A binder for this site had to satisfy two kinds of chemistry at once: an exposed strand edge, whose backbone needs hydrogen-bond partners, and a neighbouring helical surface where hydrophobic side chains lie among acidic ones. The target was a PqqD family protein from Gammaproteobacteria bacterium RIFCSPHIGHO2_12_FULL_37_34, and the binder was an 83-residue miniprotein. All structures and binding outcomes here were computed predictions, not measurements.

Target sequence: MSNQTALTAQTQLMRNPDIFSSEIDENLVVMDMEGNYFALNLTAQTIWELLENPCSYEQLLKYLFKTYDIESQPCRLDVETFLTDMLQYKLILARNS

Starting binder sequence: RFNFFYGFKIDSRIPELKDKFGRDLKEAEKIFLSAIREILKLMKKYGDTDDEEEFEKFEKEVEKIAEEAEEKIEKEIEKLEKQ

In the starting model, the binder's strand paired with the target strand at Y37 and A39, while its second helix lay across target I24 and V29. Each mutant was made from the best design so far, called the working design. Residues below belong to the binder unless identified as the target's.

The first mutant combined F2M and R37H. Loop residue F2 grazed target D78, and R37, in the second helix, formed a salt bridge with target D25. The mutant was predicted to be a weaker binder than the working design. Its placement on the target was uncertain. Histidine is shorter than arginine and mostly uncharged, so loss of the salt bridge was a plausible cause, although F2M may have contributed.

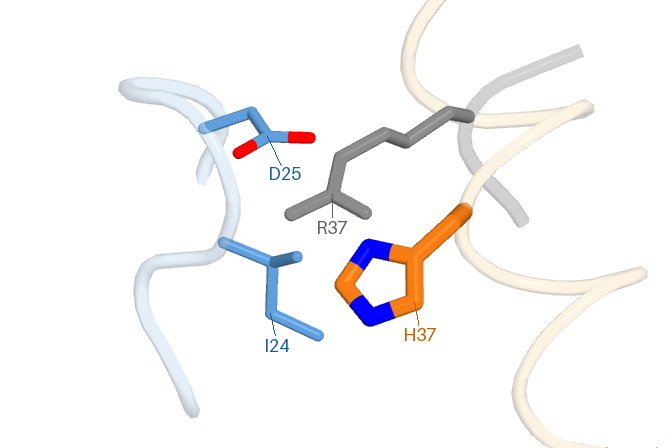
R37H beside target I24 and D25, with the old side chain in gray, the new one in orange and target residues in blue. In every panel, a dashed line is a polar contact in that particular model; a bond that most other predictions lack is treated as absent in the text.

F4M, G7M and I10E were made together. Loop residue F4 shared a backbone hydrogen bond with target N41 and rested against target T43, D78 and F82. G7, in the strand, lightly touched target Y37 and F38, and I10, in the following loop, brushed target Y37. The combination registered as a loss for predicted binding. No reliable pose emerged, and removal of the F4 ring was only one of several possible causes.

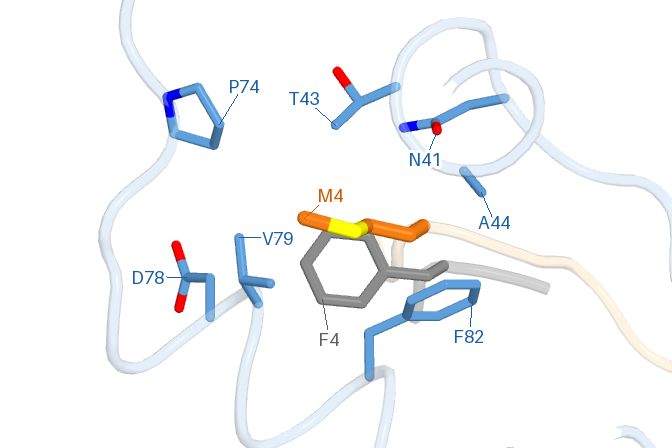
F4M among target N41, T43, D78 and F82.

P15F replaced a proline in the first helix that had no lasting contact with the target. In terms of predicted binding, it was neither a gain nor a loss, and it was not kept. The new ring only skimmed target Y37, probably burying too little surface to matter.

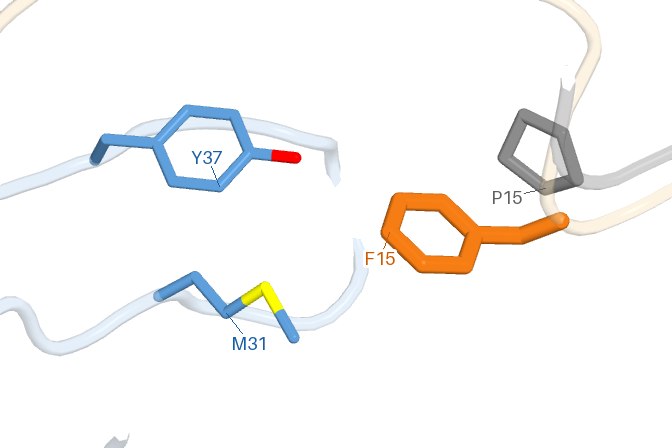
P15F with target M31 and Y37.

I36F enlarged a second-helix residue that lay against target I24. Compared with the working design, this mutant was the weaker binder in the prediction. Its contacts could not be assigned with confidence. A rigid ring may have fitted poorly where the helix met the target's sheet.

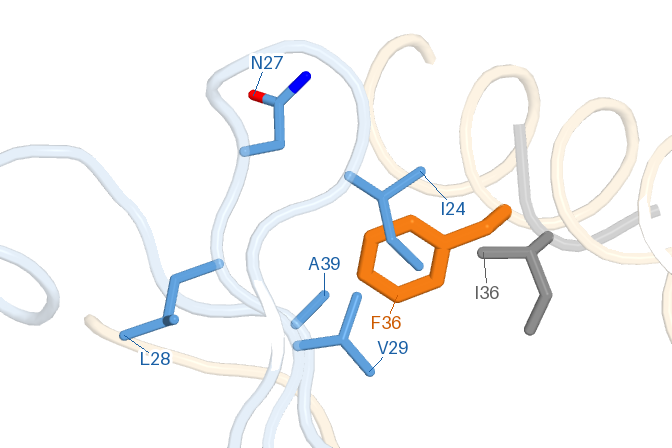
I36F near target I24, N27, V29 and A39.

F8I altered a strand residue that met target Y37 through both a backbone hydrogen bond and close packing. The change amounted to a loss for computed binding. The model gave no dependable pose. Isoleucine can make the same backbone bond, so the likelier cost was the missing aromatic surface beside the target tyrosine.

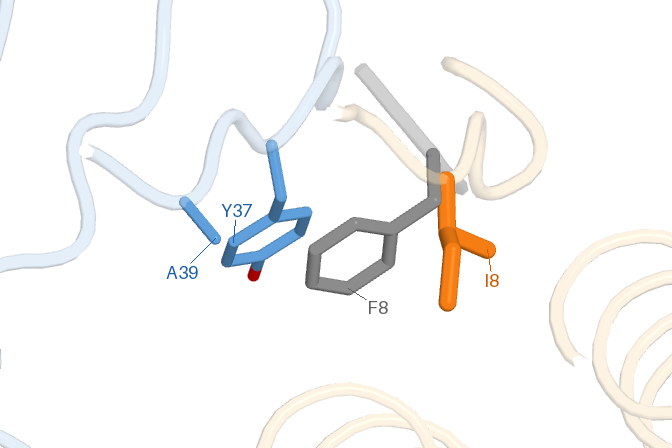
F8I beside target Y37 and A39.

F5K and Y6I changed adjacent strand positions. F5 occupied a pocket lined by target F38, L40, F82, D85, M86, Y89 and L91, and Y6 paired its backbone with target A39. For predicted binding, the pair was a large step backward. The binder could not be placed reliably. Putting a charged lysine in a mostly hydrophobic pocket was the likely penalty, although Y6I was not tested separately.

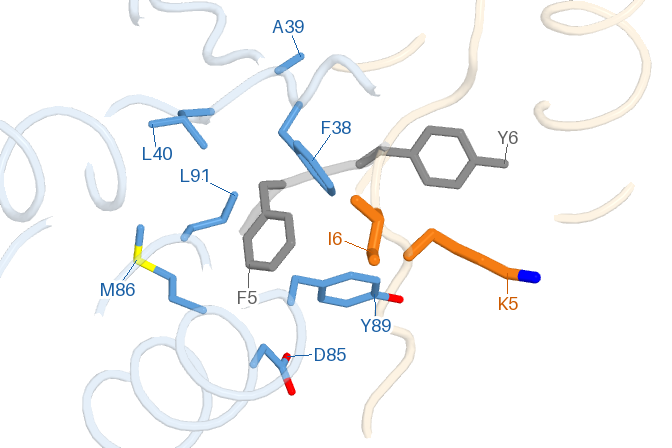
F5K and Y6I laid onto the earlier design's pose, with target F38, A39, L40, D85, M86 and Y89.

Another mutant carried F5W, F8I and K9H, all in the strand. F5 filled the pocket, F8 lay against target Y37, and K9 touched target G35 and hydrogen-bonded to the backbone of target E34. The mutant was modelled as the weaker binder. W5 stayed in the pocket without reaching target M86 or L91, I8 kept its backbone bond and added contact with target A39, and H9 bonded to target N36 instead. I36 also lost target I24. Because F8I had been unfavorable alone, it could have accounted for much of the decline.

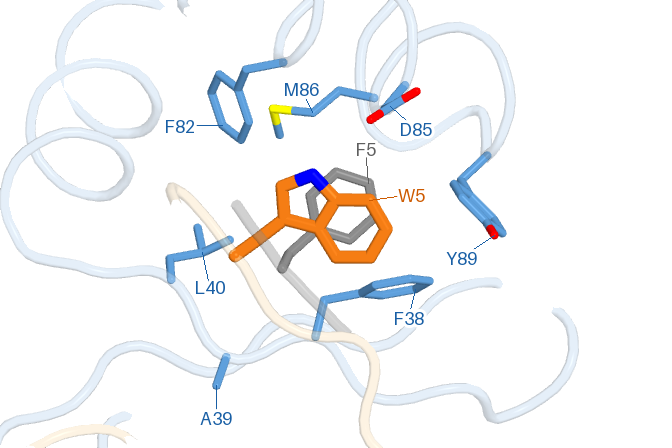
F5W among target F38, L40, F82, D85, M86 and Y89.

F8L, F32H and K44D came next. F8 and the second-helix residue F32 both leaned on target Y37, while K44, further along that helix, just reached target N27. Together the changes were a large loss for predicted binding. The arrangement of the complex was left unresolved. Altering both phenylalanines around target Y37 may have loosened that patch, but the charge reversal at position 44 could not be excluded.

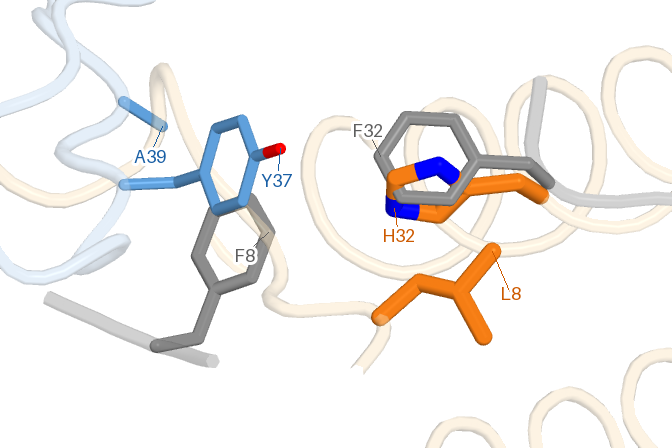
F8L and F32H laid onto the earlier design's pose, beside target Y37 and A39.

G7P replaced the strand glycine that made only glancing contact with target Y37 and F38. In terms of predicted binding it was an improvement, and the mutant became the working design. The proline ring settled against target F38 and Y89, while F8 gained contact with target A39 and I36 with target Y37. Proline lacks a backbone NH, but the strand pairing here ran through positions 6 and 8. It could therefore add nonpolar surface, and probably rigidity, without sacrificing those bonds.

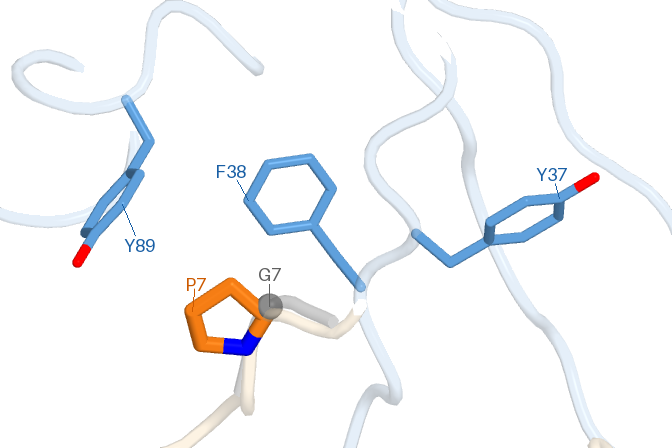
G7P with target Y37, F38 and Y89.

I10F placed a ring in the loop after the strand, where I10 now made no consistent target contact. The mutant was predicted to bind far more weakly than the working design. It had no trustworthy pose, and the contacts did not explain the result.

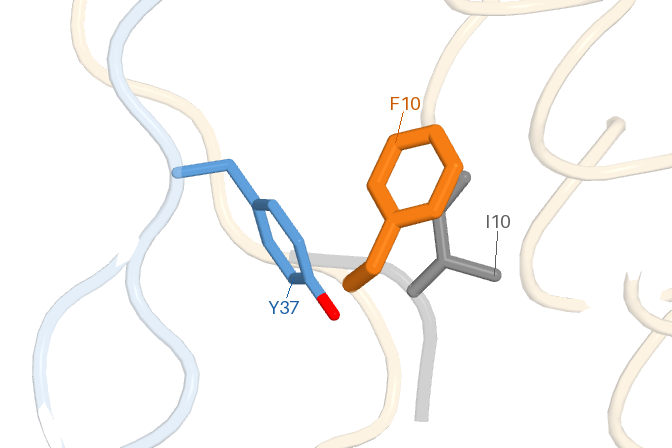
I10F near target Y37.

F32Y added a hydroxyl to the second-helix ring that rested on target Y37. The calculation showed a large loss for binding. No well-defined complex was obtained. The longer side chain may have crowded the site, or carried its hydroxyl into an unsuitable environment.

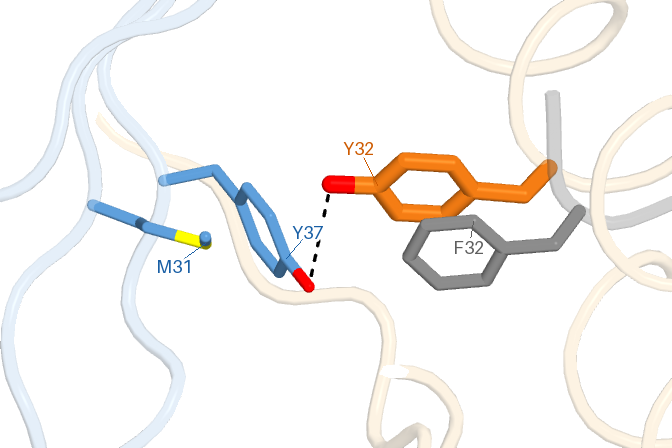
F32Y beside target M31 and Y37.

F4I, Y6F and I36L were combined. F4 contacted target T43, D78 and F82 and bonded to the backbone of target N41, Y6 paired with target A39, and I36 lay against target I24 and Y37. Predicted binding took a large step backward. With no secure pose, the cause remained open, although this mutant, like the one containing F4M, removed the ring that lay against the target's helices.

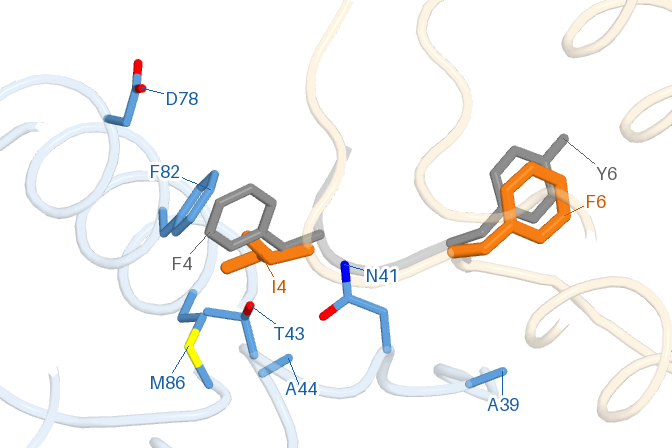
F4I and Y6F with target A39, N41, T43, D78 and F82.

I77V shortened a third-helix residue that had no persistent contact with the target. The resulting mutant was computed to be the weaker binder. V77 likewise stayed clear of the interface, yet F5 lost contact with target L91. An indirect effect through the binder's own packing was possible, but the contacts did not establish one.

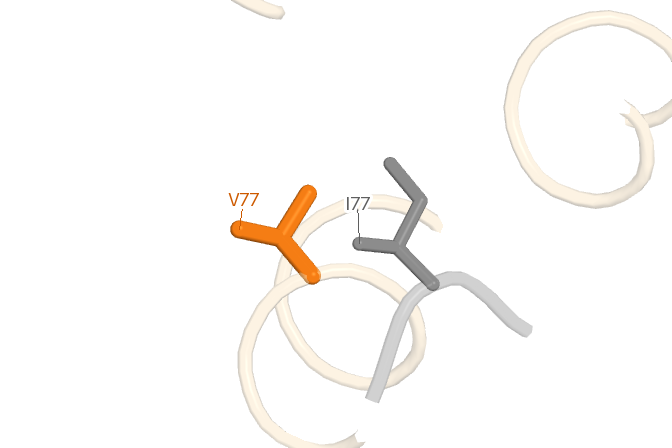
I77V, with no target residue close enough to be drawn.

F2N, K9H and F32N were introduced together. F2 had no steady partner at this stage, K9 touched target G35 and bonded to the backbone of target E34, and F32 rested on target Y37. The set was a gain for predicted binding and was carried forward. N2 lightly touched target D78, F82 and D85, H9 hydrogen-bonded to target N36 and the backbone of target G35, and N32 hydrogen-bonded to target Y37. I10 gained a backbone bond to target G35 and contact with target Y37, extending the strand pairing. These additions apparently outweighed the contacts lost between F5 and target L91, and between target A39 and binder F8 and L40. No single change could be credited.

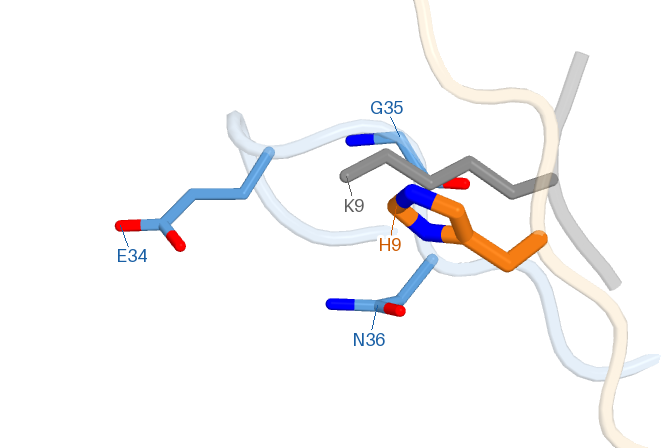
K9H beside target E34, G35 and N36.

P15F was then made in this background, where P15 lay against target M33. For predicted binding it was an improvement over the working design, and it was kept. F15 contacted the same methionine, presumably covering more of its flexible, nonpolar side chain. The same change had been neutral earlier, which suggested that the larger ring helped only once position 15 had a partner within reach.

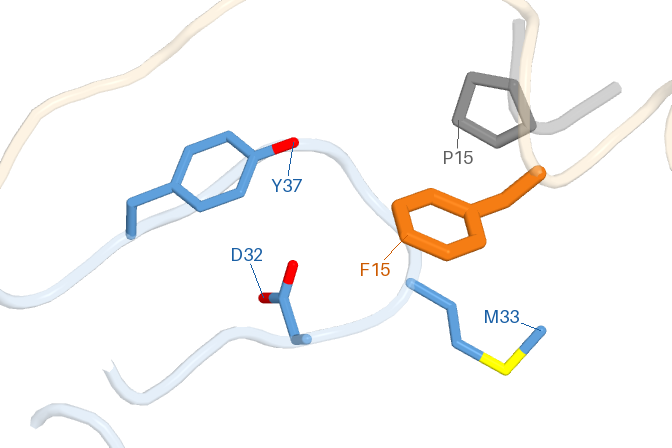
P15F with target D32, M33 and Y37.

I36L, R37Q and L40E altered one face of the second helix. I36 touched target I24 and Y37, R37 formed the salt bridge with target D25, and L40 covered target I24, N27 and V29. This mutant was predicted to be much the weaker binder. L36 met target V29 and Y37, Q37 met target I24, and E40 lay against target L28 and bonded to its backbone. Contacts gained elsewhere, including a salt bridge from K44 to target E26, did not compensate. Losing the original salt bridge and placing a charge on a hydrophobic face were both plausible costs.

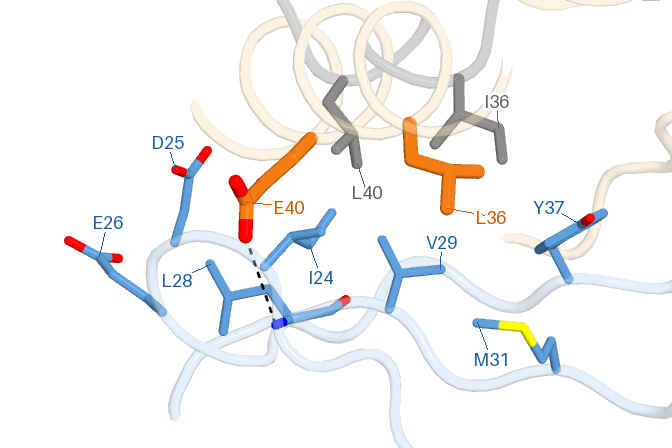
L40E and I36L near target I24, D25, E26, L28, V29 and Y37.

F5W was paired with N32Y. F5 sat in the hydrophobic pocket, and N32 hydrogen-bonded to target Y37. The pair came out as a large loss for modelled binding. Y32 both bonded to and lay against target Y37, but W5 again missed target M86. Although N2 and F4 gained some packing, the hydrogen bonds from N2 to target D85 and from I10 to target G35 disappeared, as did the contact of P7 with target Y89. The bulkier rings may have displaced the strand, and tyrosine at position 32 had already been costly alone.

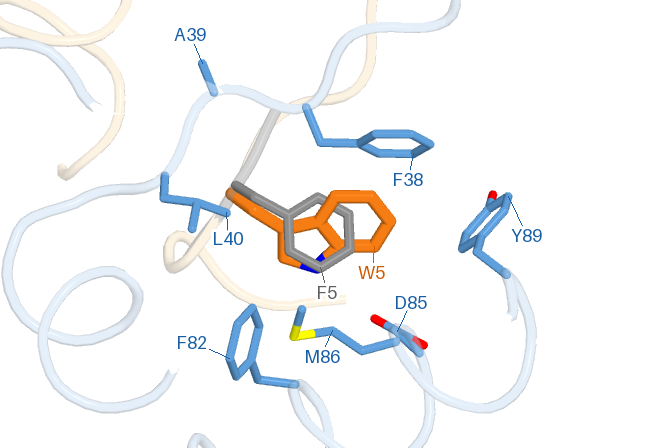
F5W with target F38, L40, F82, D85, M86 and Y89.

F5Y and Y6F exchanged the identities of neighbouring strand residues. F5 contacted target F38, L40, F82, D85, M86 and Y89, while Y6 paired with the backbone of target A39. In terms of predicted binding this was an improvement, and both changes entered the working design. Y5 kept its pocket contacts except target L40 and formed a hydrogen bond with target D85, while F6 preserved the backbone pairing. N2 lost its own bond to target D85, and P7 lost contact with target Y89. A ring that filled the pocket and also satisfied the aspartate was a likely source of the gain, though neither change was isolated.

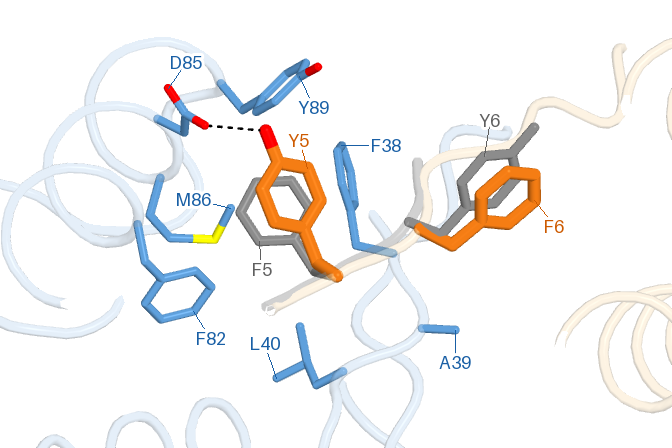
F5Y and Y6F among target F38, A39, F82, D85, M86 and Y89.

F8D and F15M replaced two rings. F8 lay against target Y37 and paired with its backbone, and F15 rested on target M33. The mutant was expected to bind far more weakly than the working design. Its position on the target could not be settled. Aspartate offers little nonpolar surface and is poorly suited to strands, making F8D the likelier cause, although F15M may have added to the loss.

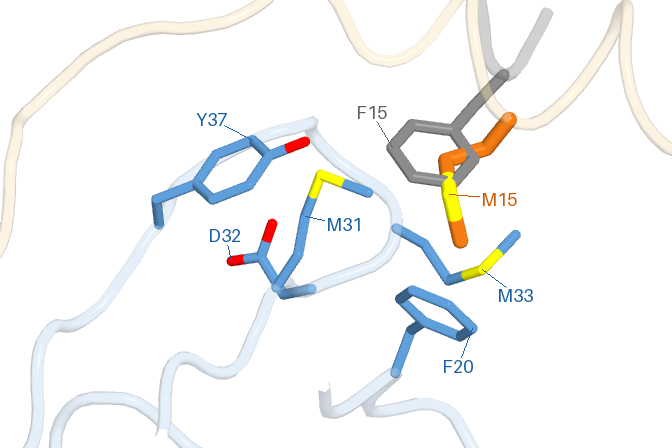
F15M near target F20, M31, M33 and Y37.

The best design overall was the one produced by F5Y and Y6F, which also carried F2N, G7P, K9H, P15F and F32N. It was predicted to bind far better than the starting design, and its interface was modelled with confidence.

Final binder sequence: RNNFYFPFHIDSRIFELKDKFGRDLKEAEKINLSAIREILKLMKKYGDTDDEEEFEKFEKEVEKIAEEAEEKIEKEIEKLEKQ

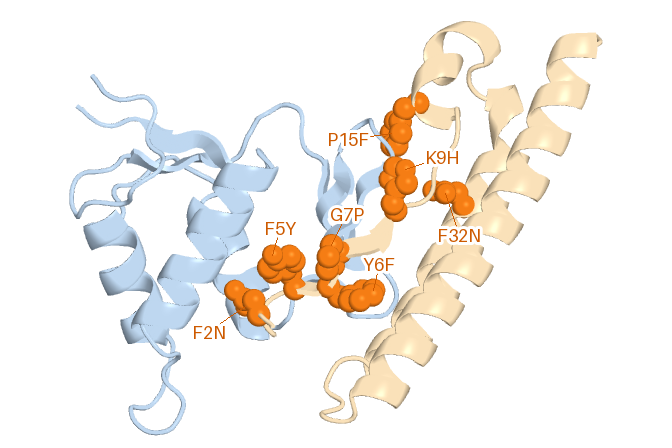
The whole final complex, with the target in pale blue, the binder in pale orange and the side chains that differ from the start as orange spheres.

Taken together, the predictions favored a binder that paired along the target's strand edge, with backbone hydrogen bonds from positions 4, 6, 8 and 10 to target N41, A39, Y37 and G35, respectively. Aromatic side chains accompanied that pairing: phenylalanine at position 4 against the target's helices, phenylalanine or tyrosine at position 5 in the pocket beside target D85, and phenylalanine at position 8 against target Y37. Position 6 accepted tyrosine or phenylalanine. Proline at position 7, against target F38, and phenylalanine at position 15, once target M33 was within reach, were the gains traceable to single changes. Histidine at position 9 and asparagine at position 32 supplied hydrogen bonds, but were favored only as part of a group. On the second helix, the preferred designs kept I36 and L40 over target I24, and R37 opposite target D25.

The predictions disfavored isoleucine at position 8, phenylalanine at positions 10 and 36, tyrosine at position 32, and even valine at position 77, away from the interface. Evidence from combined changes, which was less certain, also argued against removing the ring at position 4, placing tryptophan at position 5, introducing charge at positions 5, 8 or 40, and giving up the arginine at position 37.